Designing a nanobody against a greasy patch ringed by charge

The target is a hemerythrin-like domain-containing protein from Jannaschia, one of a family of helical bundles. The site considered here lies mostly on its helices and poses a mixed problem. Methionine, leucine and alanine side chains form a hydrophobic patch, but asparagines, a glutamine and both acidic and basic residues surround it. A binder has to bury grease against grease while giving the polar groups suitable partners and keeping like charges apart. Nothing here was measured in a laboratory: the structures and the effects on binding are all computed.

Target sequence: MTDLSLDTRDSLPEALRALVGGPARPDWASHPEFGPLTQFWLERHMMFRKLLEQIRADATARADGKIAPEAYDRLLMQRGGLFLNELNGHHGIEDQVYFPKMVAAAPQVARAFELLDADHHELHEEIEGFAADANALLRRQAGAAALEARMDKMARFLDRHLTDEEDVVVPVILRVGERHLG
Starting nanobody sequence: QVQLVESGGGSVQAGGSLRLSCAASGRSVSDLTMAWFRQAPGKERENVAVILKIIGLTYYAESVKGRFTISRDNAKNTVYLQMNSLKPEDTAVYYCAADADLGLAFDDPSYYDYWGQGTQVTVSS

A model of the two together, with the target as the first chain:
Amino acid sequence: MTDLSLDTRDSLPEALRALVGGPARPDWASHPEFGPLTQFWLERHMMFRKLLEQIRADATARADGKIAPEAYDRLLMQRGGLFLNELNGHHGIEDQVYFPKMVAAAPQVARAFELLDADHHELHEEIEGFAADANALLRRQAGAAALEARMDKMARFLDRHLTDEEDVVVPVILRVGERHLG
Amino acid sequence: QVQLVESGGGSVQAGGSLRLSCAASGRSVSDLTMAWFRQAPGKERENVAVILKIIGLTYYAESVKGRFTISRDNAKNTVYLQMNSLKPEDTAVYYCAADADLGLAFDDPSYYDYWGQGTQVTVSS
């Protein structure tokens, strides 16, 4: 059995990719059904990647002595707060609104959405852990090591999940049509 | 409409502890960025601690880090400020504040739309 968790998964399983089908990434933007919803989805995913990259760069700068601890606390509060709240909200909208609509419109791909749902549960645990580790630092109850390890794990998990989600969600949107997803 | 009611203030000897409570109504405390501010006589109101809406990241003024802890209890719809190792310079009126948005000016009193009436904390030497 292939382990499908974000800890060990290195690609979208081929059986699920075959089940989803549809055009490859280079052909997405030119597809007649590519529209504002698909563009917004991909832009949000890029925003999460870039914000986490900045958050990690801030942590490195603090470790290198380039940012004072007090200034870092403000950056972590501002950028970390935005990242965690927006990511949590993004998954909430997907779980409550869009994934159910996509599965209803294309029931044959339900197993691919089961993977994405499991990913959201794993990422929720990582969001909570990030907040706990950040708060320990912000309260001066711990140093930065646990938070830095958390950030590295989050970067790996997030990139894996967002990449596979795009490879499932975009072809489904292009097949069904944005107007049918609301 | 958010309403905030502070309690738990009082007099204490230096080195002592107090816990302030801020009971909220009208909205869940988890959906609000909540903060404590304080104002000593003749001074400007200053931020003490913040807890961000939803995820709950916390921020502390440098003068209170390690001594004060902000927390929330969603079941009671209440935010707390645990104040340990109190000093005479902590003497002030403490105010609870709330804002519905996640903003970058979280330590600025002008950012907050809702305020409690304040509770006096007096620390004697």
């Amino acid at each position: 059995m292939t382990d499908l968790s974000l800890d060990t998964r290195d690609s979208l399983p081929e059986a699920l990719r075959a089940l989803v089908g549809g055009p490859a990434r280079p052909d997405w933007a030119s597809h007649p059904e590519f529209g504002p919803l698909t563009q917004f989805w991909l832009e949000r995913h890029m925003m999460f990647r870039k914000l986490l990259e900045q958050i990690r760069a801030d942590a490195t700068a603090r470790a290198d002595g380039k940012i004072a601890p007090e200034a870092y606390d403000r950056l972590l509060m501002q950028r970390g707060g935005l990242f965690l709240n927006e990511l949590n909200g993004h998954h909430g909208i997907e779980d409550q609104v869009y994934f159910p609509k996509m599965v209803a419109a294309a029931p044959q791909v339900a197993r691919a959405f089961e993977l994405l749902d499991a990913d959201h549960h794993e990422l929720h645990e990582e969001i909570e852990g990030f907040a706990a580790d950040a708060n320990a630092l912000l309260r001066r109850q711990a140093g930065a090591a646990a938070l830095e390890a958390r950030m590295d794990k989050m970067a790996r998990f997030l990139d894996r999940h967002l990449t596979d989600e795009e490879d499932v969600v975009v072809p489904v949107i292009l097949r069904v049509g944005e107007r049918h997803l609301g | 409409q958010v309403q905030l009611v502070e309690s738990g203030g009082g007099s204490v000897q230096a080195g002592g502890s107090l816990r302030l409570s801020c009971a909220a109504s009208g909205r869940s405390v988890s959906d609000l960025t909540m903060a404590w501010f304080r104002q000593a006589p003749g001074k400007e109101r200053e931020n003490v601690a913040v807890i961000l809406k939803i995820i709950g990241l916390t921020y502390y003024a440098e003068s209170v880090k390690g001594r004060f802890t902000i927390s929330r209890d969603n079941a009671k719809n209440t935010v707390y400020l645990q104040m340990n190792s109190l000093k005479p310079e902590d003497t002030a009126v403490y105010y609870c504040a709330a804002d519905a948005d996640l903003g970058l000016a979280f330590d600025d009193p002008s950012y907050y739309d809702y305020w409690g009436q304040g509770t006096q904390v007096t620390v004697s030497s």

Numbering runs sequentially along each chain. In the starting model, the binder's CDR2 does much of the work. V50, L52 and L57 contact the target's M77, I55 reaches L84, N85 and N88, and T58 hydrogen-bonds to N135. In CDR3, F106 lies against R74, M77 and Q78, while D107 forms a salt bridge with R74. From the framework, K65 pairs with D73. Each round below tries one or more changes on the current lead, which at first is this starting design.

What happens if two CDR2 residues swap one aliphatic side chain for another, I55V together with L57I? Predicted binding is sharply reduced, so the lead stays as it is. I55 touches the target's L84, N85 and N88; V55 keeps the first two and loses N88. L57 contacts M77, G80 and A131, and I57 loses G80. The shorter valine probably fills less of the space, but the two changes came together and their shares can't be separated.

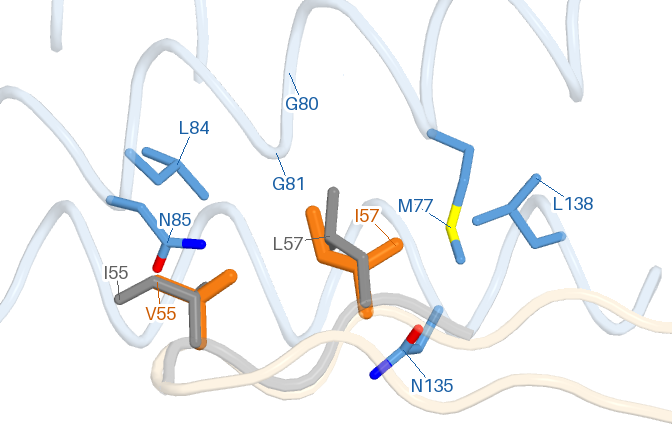
Close-up of I55V and L57I, with the old side chains in gray, the new ones orange and the target's residues, including M77, L84 and N85, in blue. The close-ups each come from a single predicted structure, whose polar contacts are dashed; the discussion ignores those that don't recur across predictions.

Could the same CDR2 position use a polar side chain, given the asparagines nearby? The change is I55Q, and it sharply reduces predicted binding. The lead keeps I55, which sits against L84 as well as N85 and N88. With Q55 the model no longer settles on a dependable placement of the binder. A likely reason is that glutamine's polar amide is a poor match for the hydrophobic part of this surface.

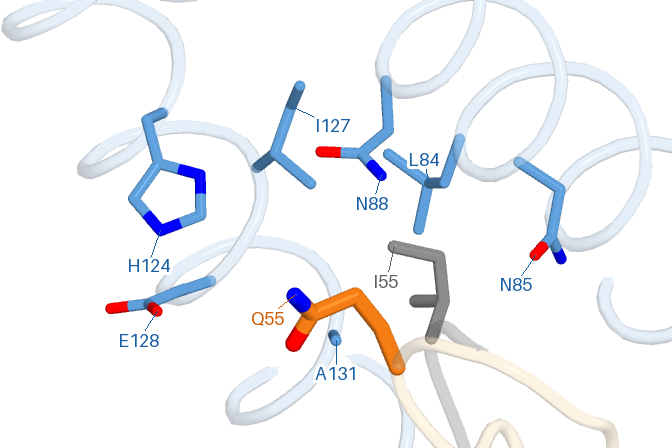
Close-up of I55Q, laid onto the earlier design's pose, with the target's L84, N85, N88 and I127 among the residues drawn.

Does a CDR3 residue matter if it makes no steady contact with the target? A105G tests this, and predicted binding is improved, so G105 joins the current lead. Neither alanine nor glycine touches the target steadily, but contacts shift elsewhere: the backbone of I55 now hydrogen-bonds to N85 and L102 reaches L82, while Y60 and I70 lose hydrogen bonds to R139. Glycine is the more flexible residue, which may let the loop settle differently, though the contacts alone don't prove it.

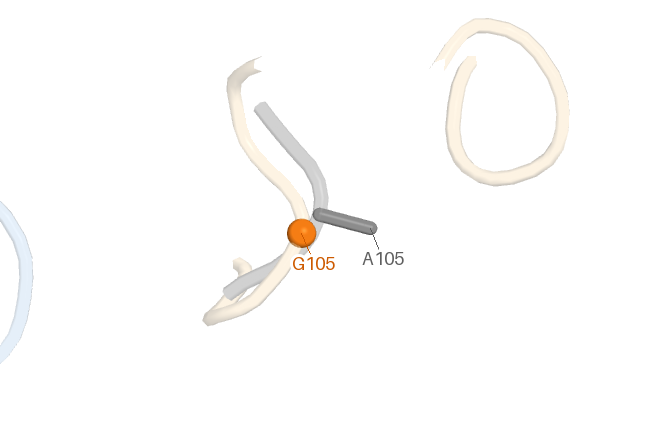
Close-up of A105G, where no target residue is close enough to be drawn.

What if CDR2 takes an aromatic ring at one position and a small polar group at another, I54Y with L57S? Predicted binding falls sharply, and neither change is kept. In the lead, I54 rests on the target's N85, while L57 contacts M77, G80, L84 and A131. The altered binder has no reliable modelled placement. Serine gives up most of leucine's hydrophobic surface, a plausible cause, but this round can't say how much Y54 contributes.

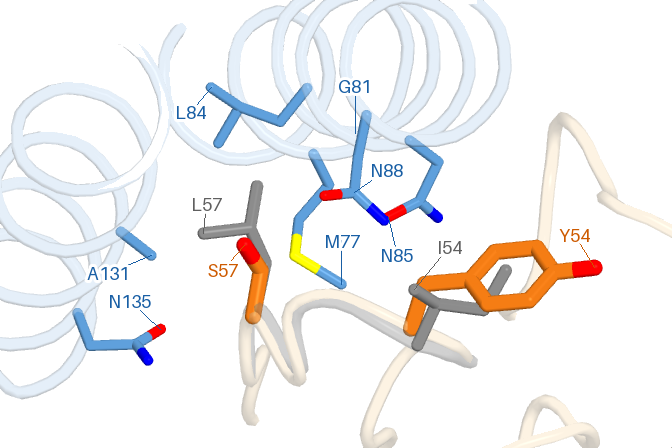
Close-up of I54Y and L57S, laid onto the earlier design's pose, with the target's M77, L84, N85 and A131 among the residues drawn.

How much depends on the side chain of L57 itself? L57G removes it, and predicted binding is again much reduced. The lead therefore retains L57 and its contacts with M77, G80, L84 and A131. Glycine has no side chain to cover those residues, which probably explains why the model can't place this version with confidence.

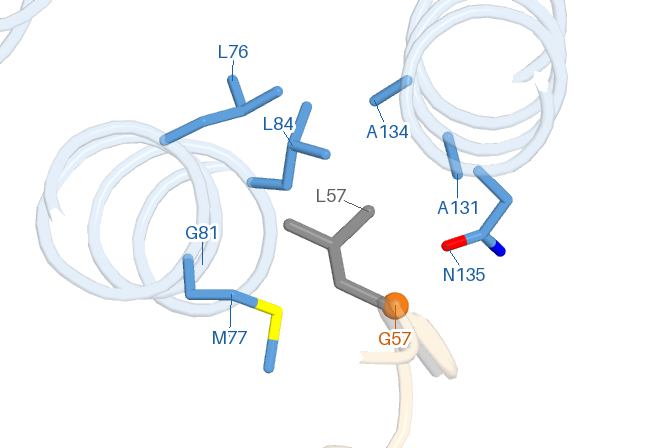
Close-up of L57G, laid onto the earlier design's pose, with the target's M77, L84 and A131 among the residues drawn.

Can two acidic CDR3 residues that don't steadily touch the target be made neutral, with D99N and D113S? The prediction is a large loss of binding, and the lead keeps both aspartates. No direct contact disappears at either position, yet the whole binder adopts a different pose. Removing two negative charges may alter how CDR3 holds itself, but the contacts don't show this, nor which change matters more.

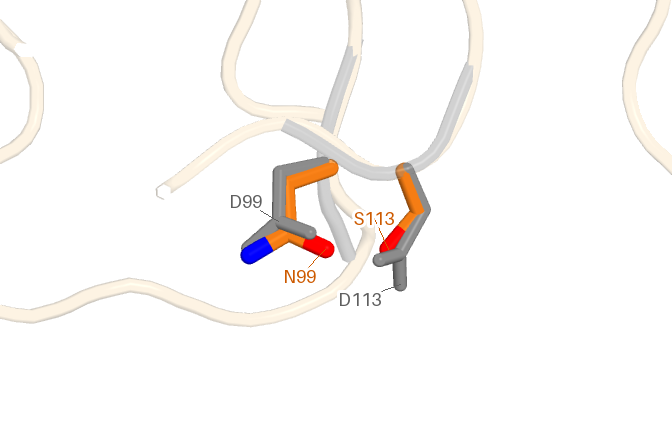
Close-up of D99N and D113S, with the old binder laid onto the new pose and no target residue close enough to be drawn.

Does T58, near the end of CDR2, need its hydroxyl? T58V replaces it with a methyl group, and predicted binding is essentially unchanged; the lead stays with T58. The threonine side chain hydrogen-bonds to the target's N135 and R139. V58 lies against the same two residues instead, and its backbone still hydrogen-bonds to N135. Hydrophobic contact seems to make up for the lost polar interactions.

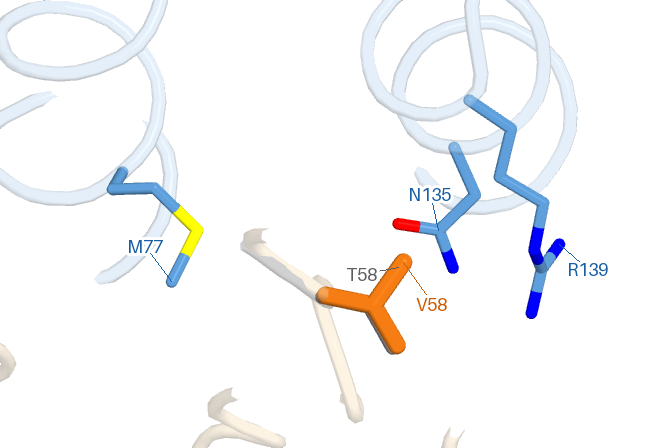
Close-up of T58V, with the target's M77, N135 and R139 drawn.

Would a longer, more flexible hydrophobic chain suit position 55? I55M brings one in, and predicted binding drops sharply, leaving I55 in the lead. M55 still meets L84 and I127 and adds A131, but contact with N85 and N88 goes, along with the backbone hydrogen bond to N85. E62 also loses its salt bridge with the target's R140. Hydrophobic character alone is apparently not enough here; the shape of the side chain seems to count too.

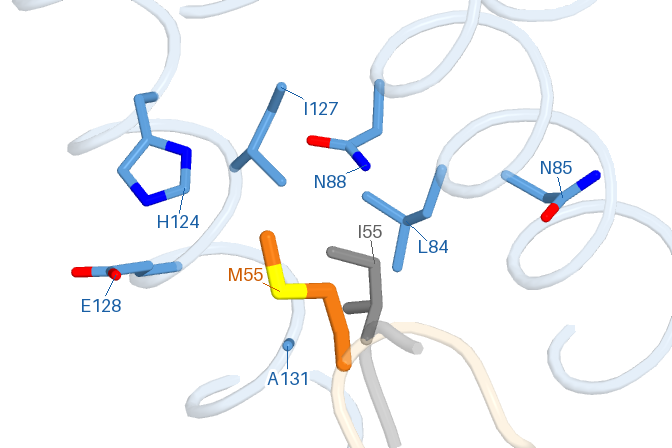
Close-up of I55M, with the target's L84, N85, N88, I127 and A131 among the residues drawn.

What does the lysine in CDR2 contribute? K53L exchanges its positive charge for a hydrophobic side chain. Predicted binding is greatly reduced, and K53 remains. Its one listed contact is a backbone hydrogen bond to N85, which a leucine could in principle also make. The model nevertheless finds no trustworthy placement for L53, and the contacts don't explain why.

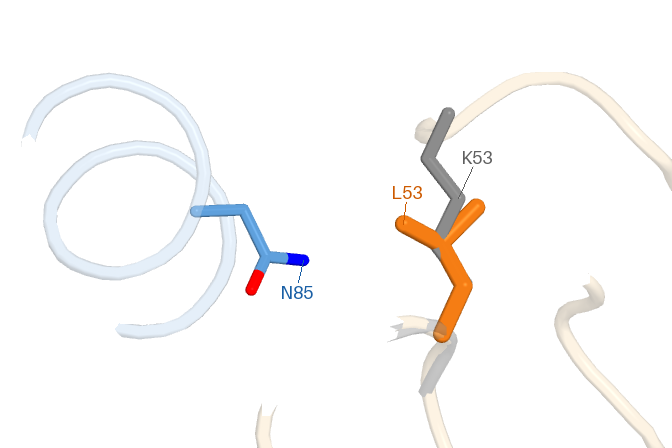
Close-up of K53L, laid onto the earlier design's pose, with the target's N85 drawn.

Is the side chain of I54 needed, when its only listed partner is N85? I54G strips it away, and the result is another large predicted loss. The lead holds on to I54. Without that side chain the contact with N85 can't form, and glycine also makes the loop more flexible; either could contribute to the lack of a dependable pose.

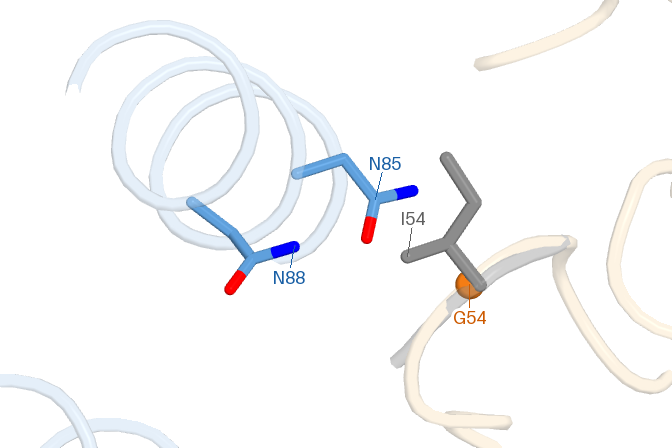
Close-up of I54G, laid onto the earlier design's pose, with the target's N85 and N88 drawn.

Can the aromatic ring of F106 in CDR3 carry an extra hydroxyl? With F106Y, predicted binding is sharply reduced, and phenylalanine stays. F106 lies against the target's R74, M77 and Q78; Y106 keeps M77 and Q78 but loses R74. Two neighbors also slip, with L57 leaving L84 and L104 leaving Q78. The added polar group may fit poorly beside M77.

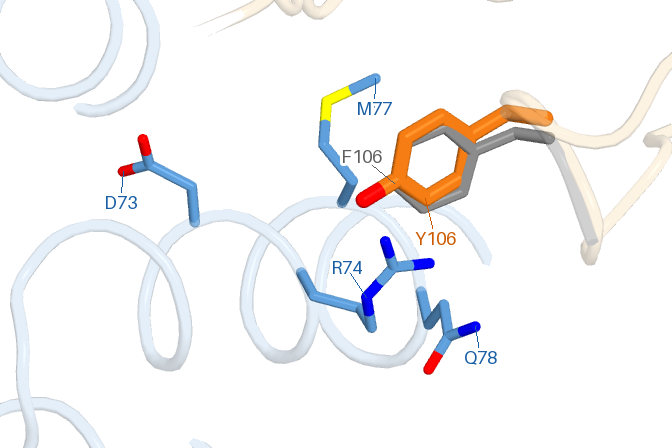
Close-up of F106Y, with the target's D73, R74, M77 and Q78 drawn.

What if L52, another of the CDR2 residues on M77, becomes acidic? L52D causes a large drop in predicted binding and isn't adopted. D52 gains a hydrogen bond to N85 but gives up the contact with M77. Elsewhere, E62 loses its salt bridge with R140 and L102 loses L82. A charged group is likely a poor replacement for leucine against a methionine.

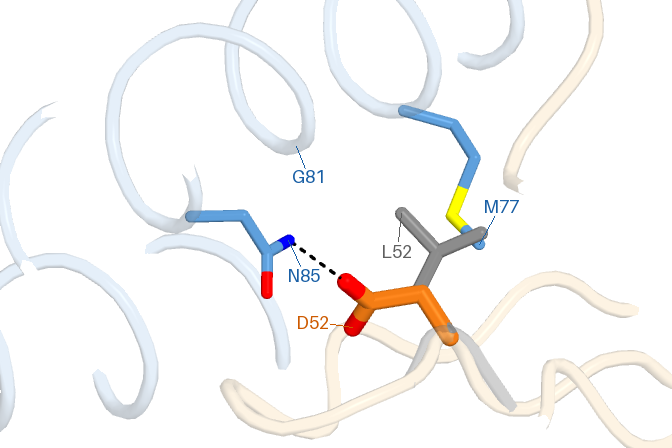
Close-up of L52D, with the target's M77, G81 and N85 drawn.

Can two neighboring CDR2 residues become an amide and an acid, T58N with Y59E? Predicted binding is much reduced, so T58 and Y59 both stay. T58 hydrogen-bonds to N135 and R139, and Y59 lies against D73, R74 and M77. The new pair leaves the model without a confident pose. Glutamate could be repelled by the target's D73, but the round doesn't separate its effect from that of N58.

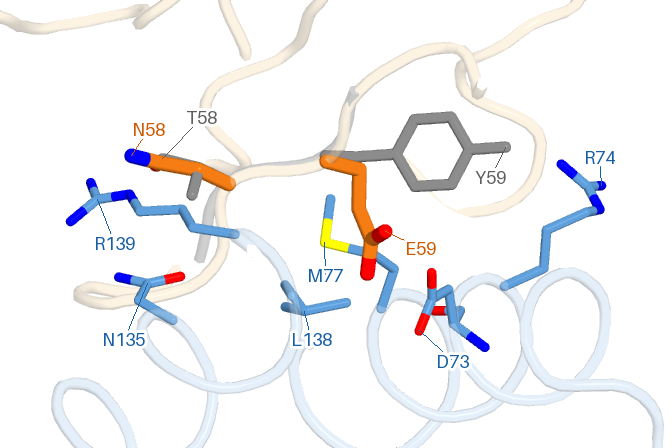
Close-up of T58N and Y59E, laid onto the earlier design's pose, with the target's D73, R74, M77 and N135 among the residues drawn.

How little side chain can position 58 manage with? T58A trims it to a single methyl group, and predicted binding holds about level. The change isn't carried forward. A58 loses the side-chain hydrogen bonds to N135 and R139, while the backbone hydrogen bond to N135 survives. Those side-chain bonds therefore appear to add little to the prediction.

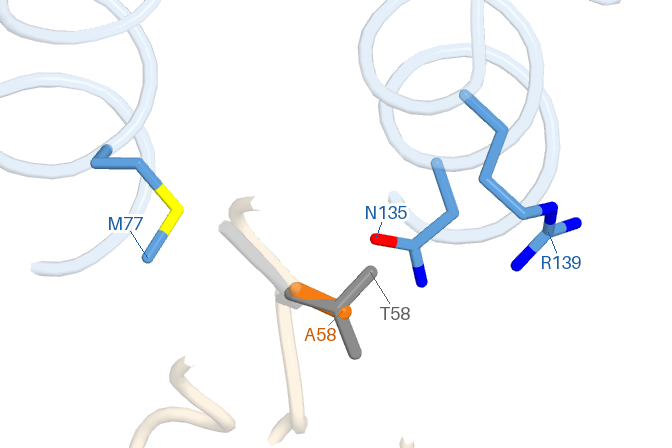
Close-up of T58A, with the target's M77, N135 and R139 drawn.

What do two bulkier hydrophobic side chains do, T58L in CDR2 and F106W in CDR3? Predicted binding is reduced, though less severely than in many of the rounds so far, and the lead is unchanged. L58 rests on N135 and keeps its backbone hydrogen bond there. W106 still meets R74 and M77 but loses Q78, and V50 loses M77. Tryptophan's larger ring may crowd the site, but either change could be responsible.

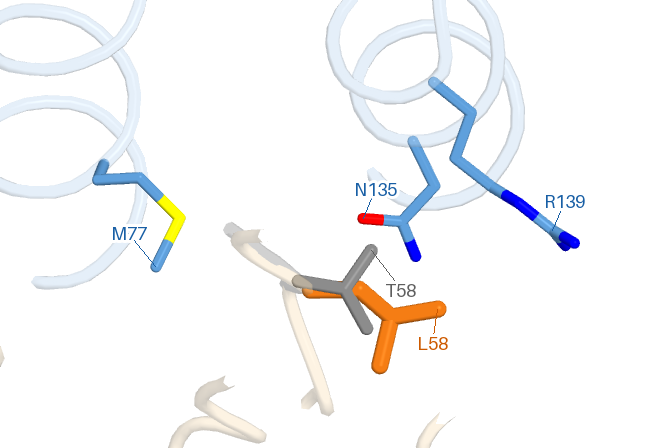
Close-up of the T58L change from this pair, with the target's M77, N135 and R139 drawn.

What does L57S do without a partner change? Predicted binding is sharply reduced here too, and L57 stays in place. The leucine's contacts with M77, G80, L84 and A131 have no dependable replacement in the model. Serine's small, polar side chain is probably a poor stand-in. This single change is damaging by itself, while the effect of I54Y remains unknown.

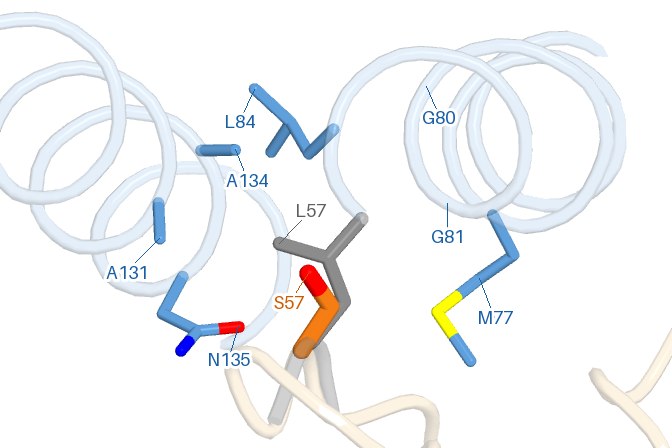
Close-up of L57S, laid onto the earlier design's pose, with the target's M77, L84 and A131 among the residues drawn.

And a long, flexible hydrophobic chain at position 58? With T58M, predicted binding is improved, and M58 enters the current lead. The side-chain hydrogen bonds to N135 and R139 disappear, but M58 lies against N135 and its backbone still bonds there. Methionine offers more hydrophobic surface than threonine, which may help. Even so, V58 makes similar contacts without a gain, so the contacts don't fully explain the difference.

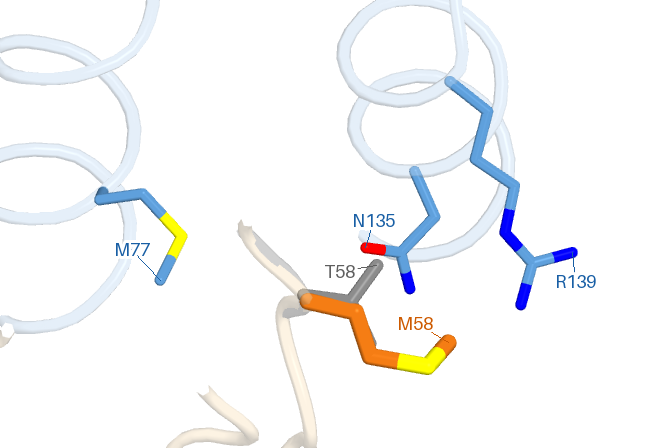
Close-up of T58M, with the target's M77, N135 and R139 drawn.

Can CDR3 move its aromatic ring, with L104Y adding one and F106V removing another? Predicted binding is improved, and both changes join the lead. L104 contacts only Q78; Y104 keeps that contact and its backbone hydrogen bond, reaches G81 and L82, and hydrogen-bonds to N85. V106 keeps M77 and Q78 but gives up R74, which D107 now touches more closely. K65 also gains a hydrogen bond to the backbone of L138, while L102 loses N85. Tyrosine can combine aromatic contact with a polar bond, a likely advantage, though the pair was never split.

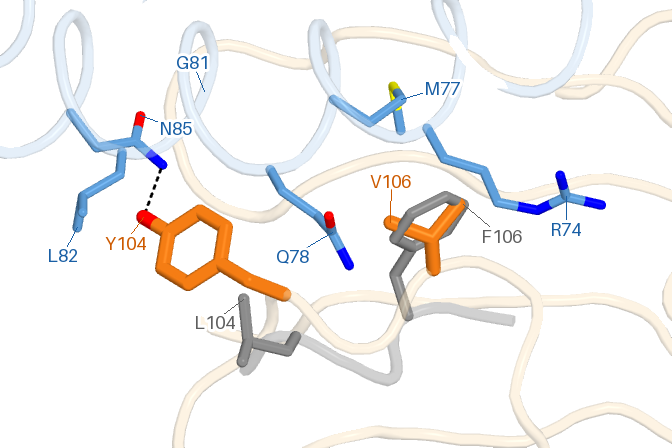
Close-up of L104Y and F106V, with the target's R74, M77, Q78, G81, L82 and N85 drawn.

This last lead is the best design overall. It carries T58M, L104Y, A105G and F106V, its predicted binding is far better than the starting design's, and the model is confident in its interface.

Final nanobody sequence: QVQLVESGGGSVQAGGSLRLSCAASGRSVSDLTMAWFRQAPGKERENVAVILKIIGLMYYAESVKGRFTISRDNAKNTVYLQMNSLKPEDTAVYYCAADADLGYGVDDPSYYDYWGQGTQVTVSS

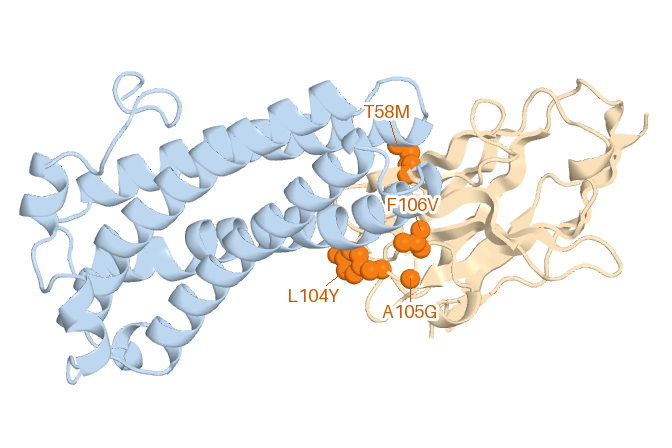
The whole final complex, with the target in pale blue, the binder in pale orange and the side chains that differ from the start shown as orange spheres.

What does this target want from a binder? The predictions favor a hydrophobic CDR2 core facing M77, L84 and A131. Leucine is preferred at position 57, where serine and glycine each fail to keep a dependable pose. Isoleucine is favored at 55: glutamine and methionine both cost a great deal, and valine did too, though only alongside L57I. L52 should not become acidic, and I54 should not be cut back to glycine. K53 is also best kept, for reasons that remain unclear.

Position 58 is more forgiving. Alanine and valine match threonine, and methionine does better, so its side-chain hydrogen bonds look dispensable; the backbone bond to N135 persists in all three. In CDR3, the predictions favor glycine at 105 and the pairing of Y104 with V106, whose separate effects are unknown. Tyrosine at 106 is best avoided in the earlier setting with L104, and tryptophan there remains doubtful because it was tried only with T58L. D99 and D113 shouldn't be neutralized together, even though neither steadily touches the target.

Around the rim, opposite charges should meet. K65 with D73 and D107 with R74 do this in the final model, although neither binder residue was varied, so their importance is an inference from the contacts.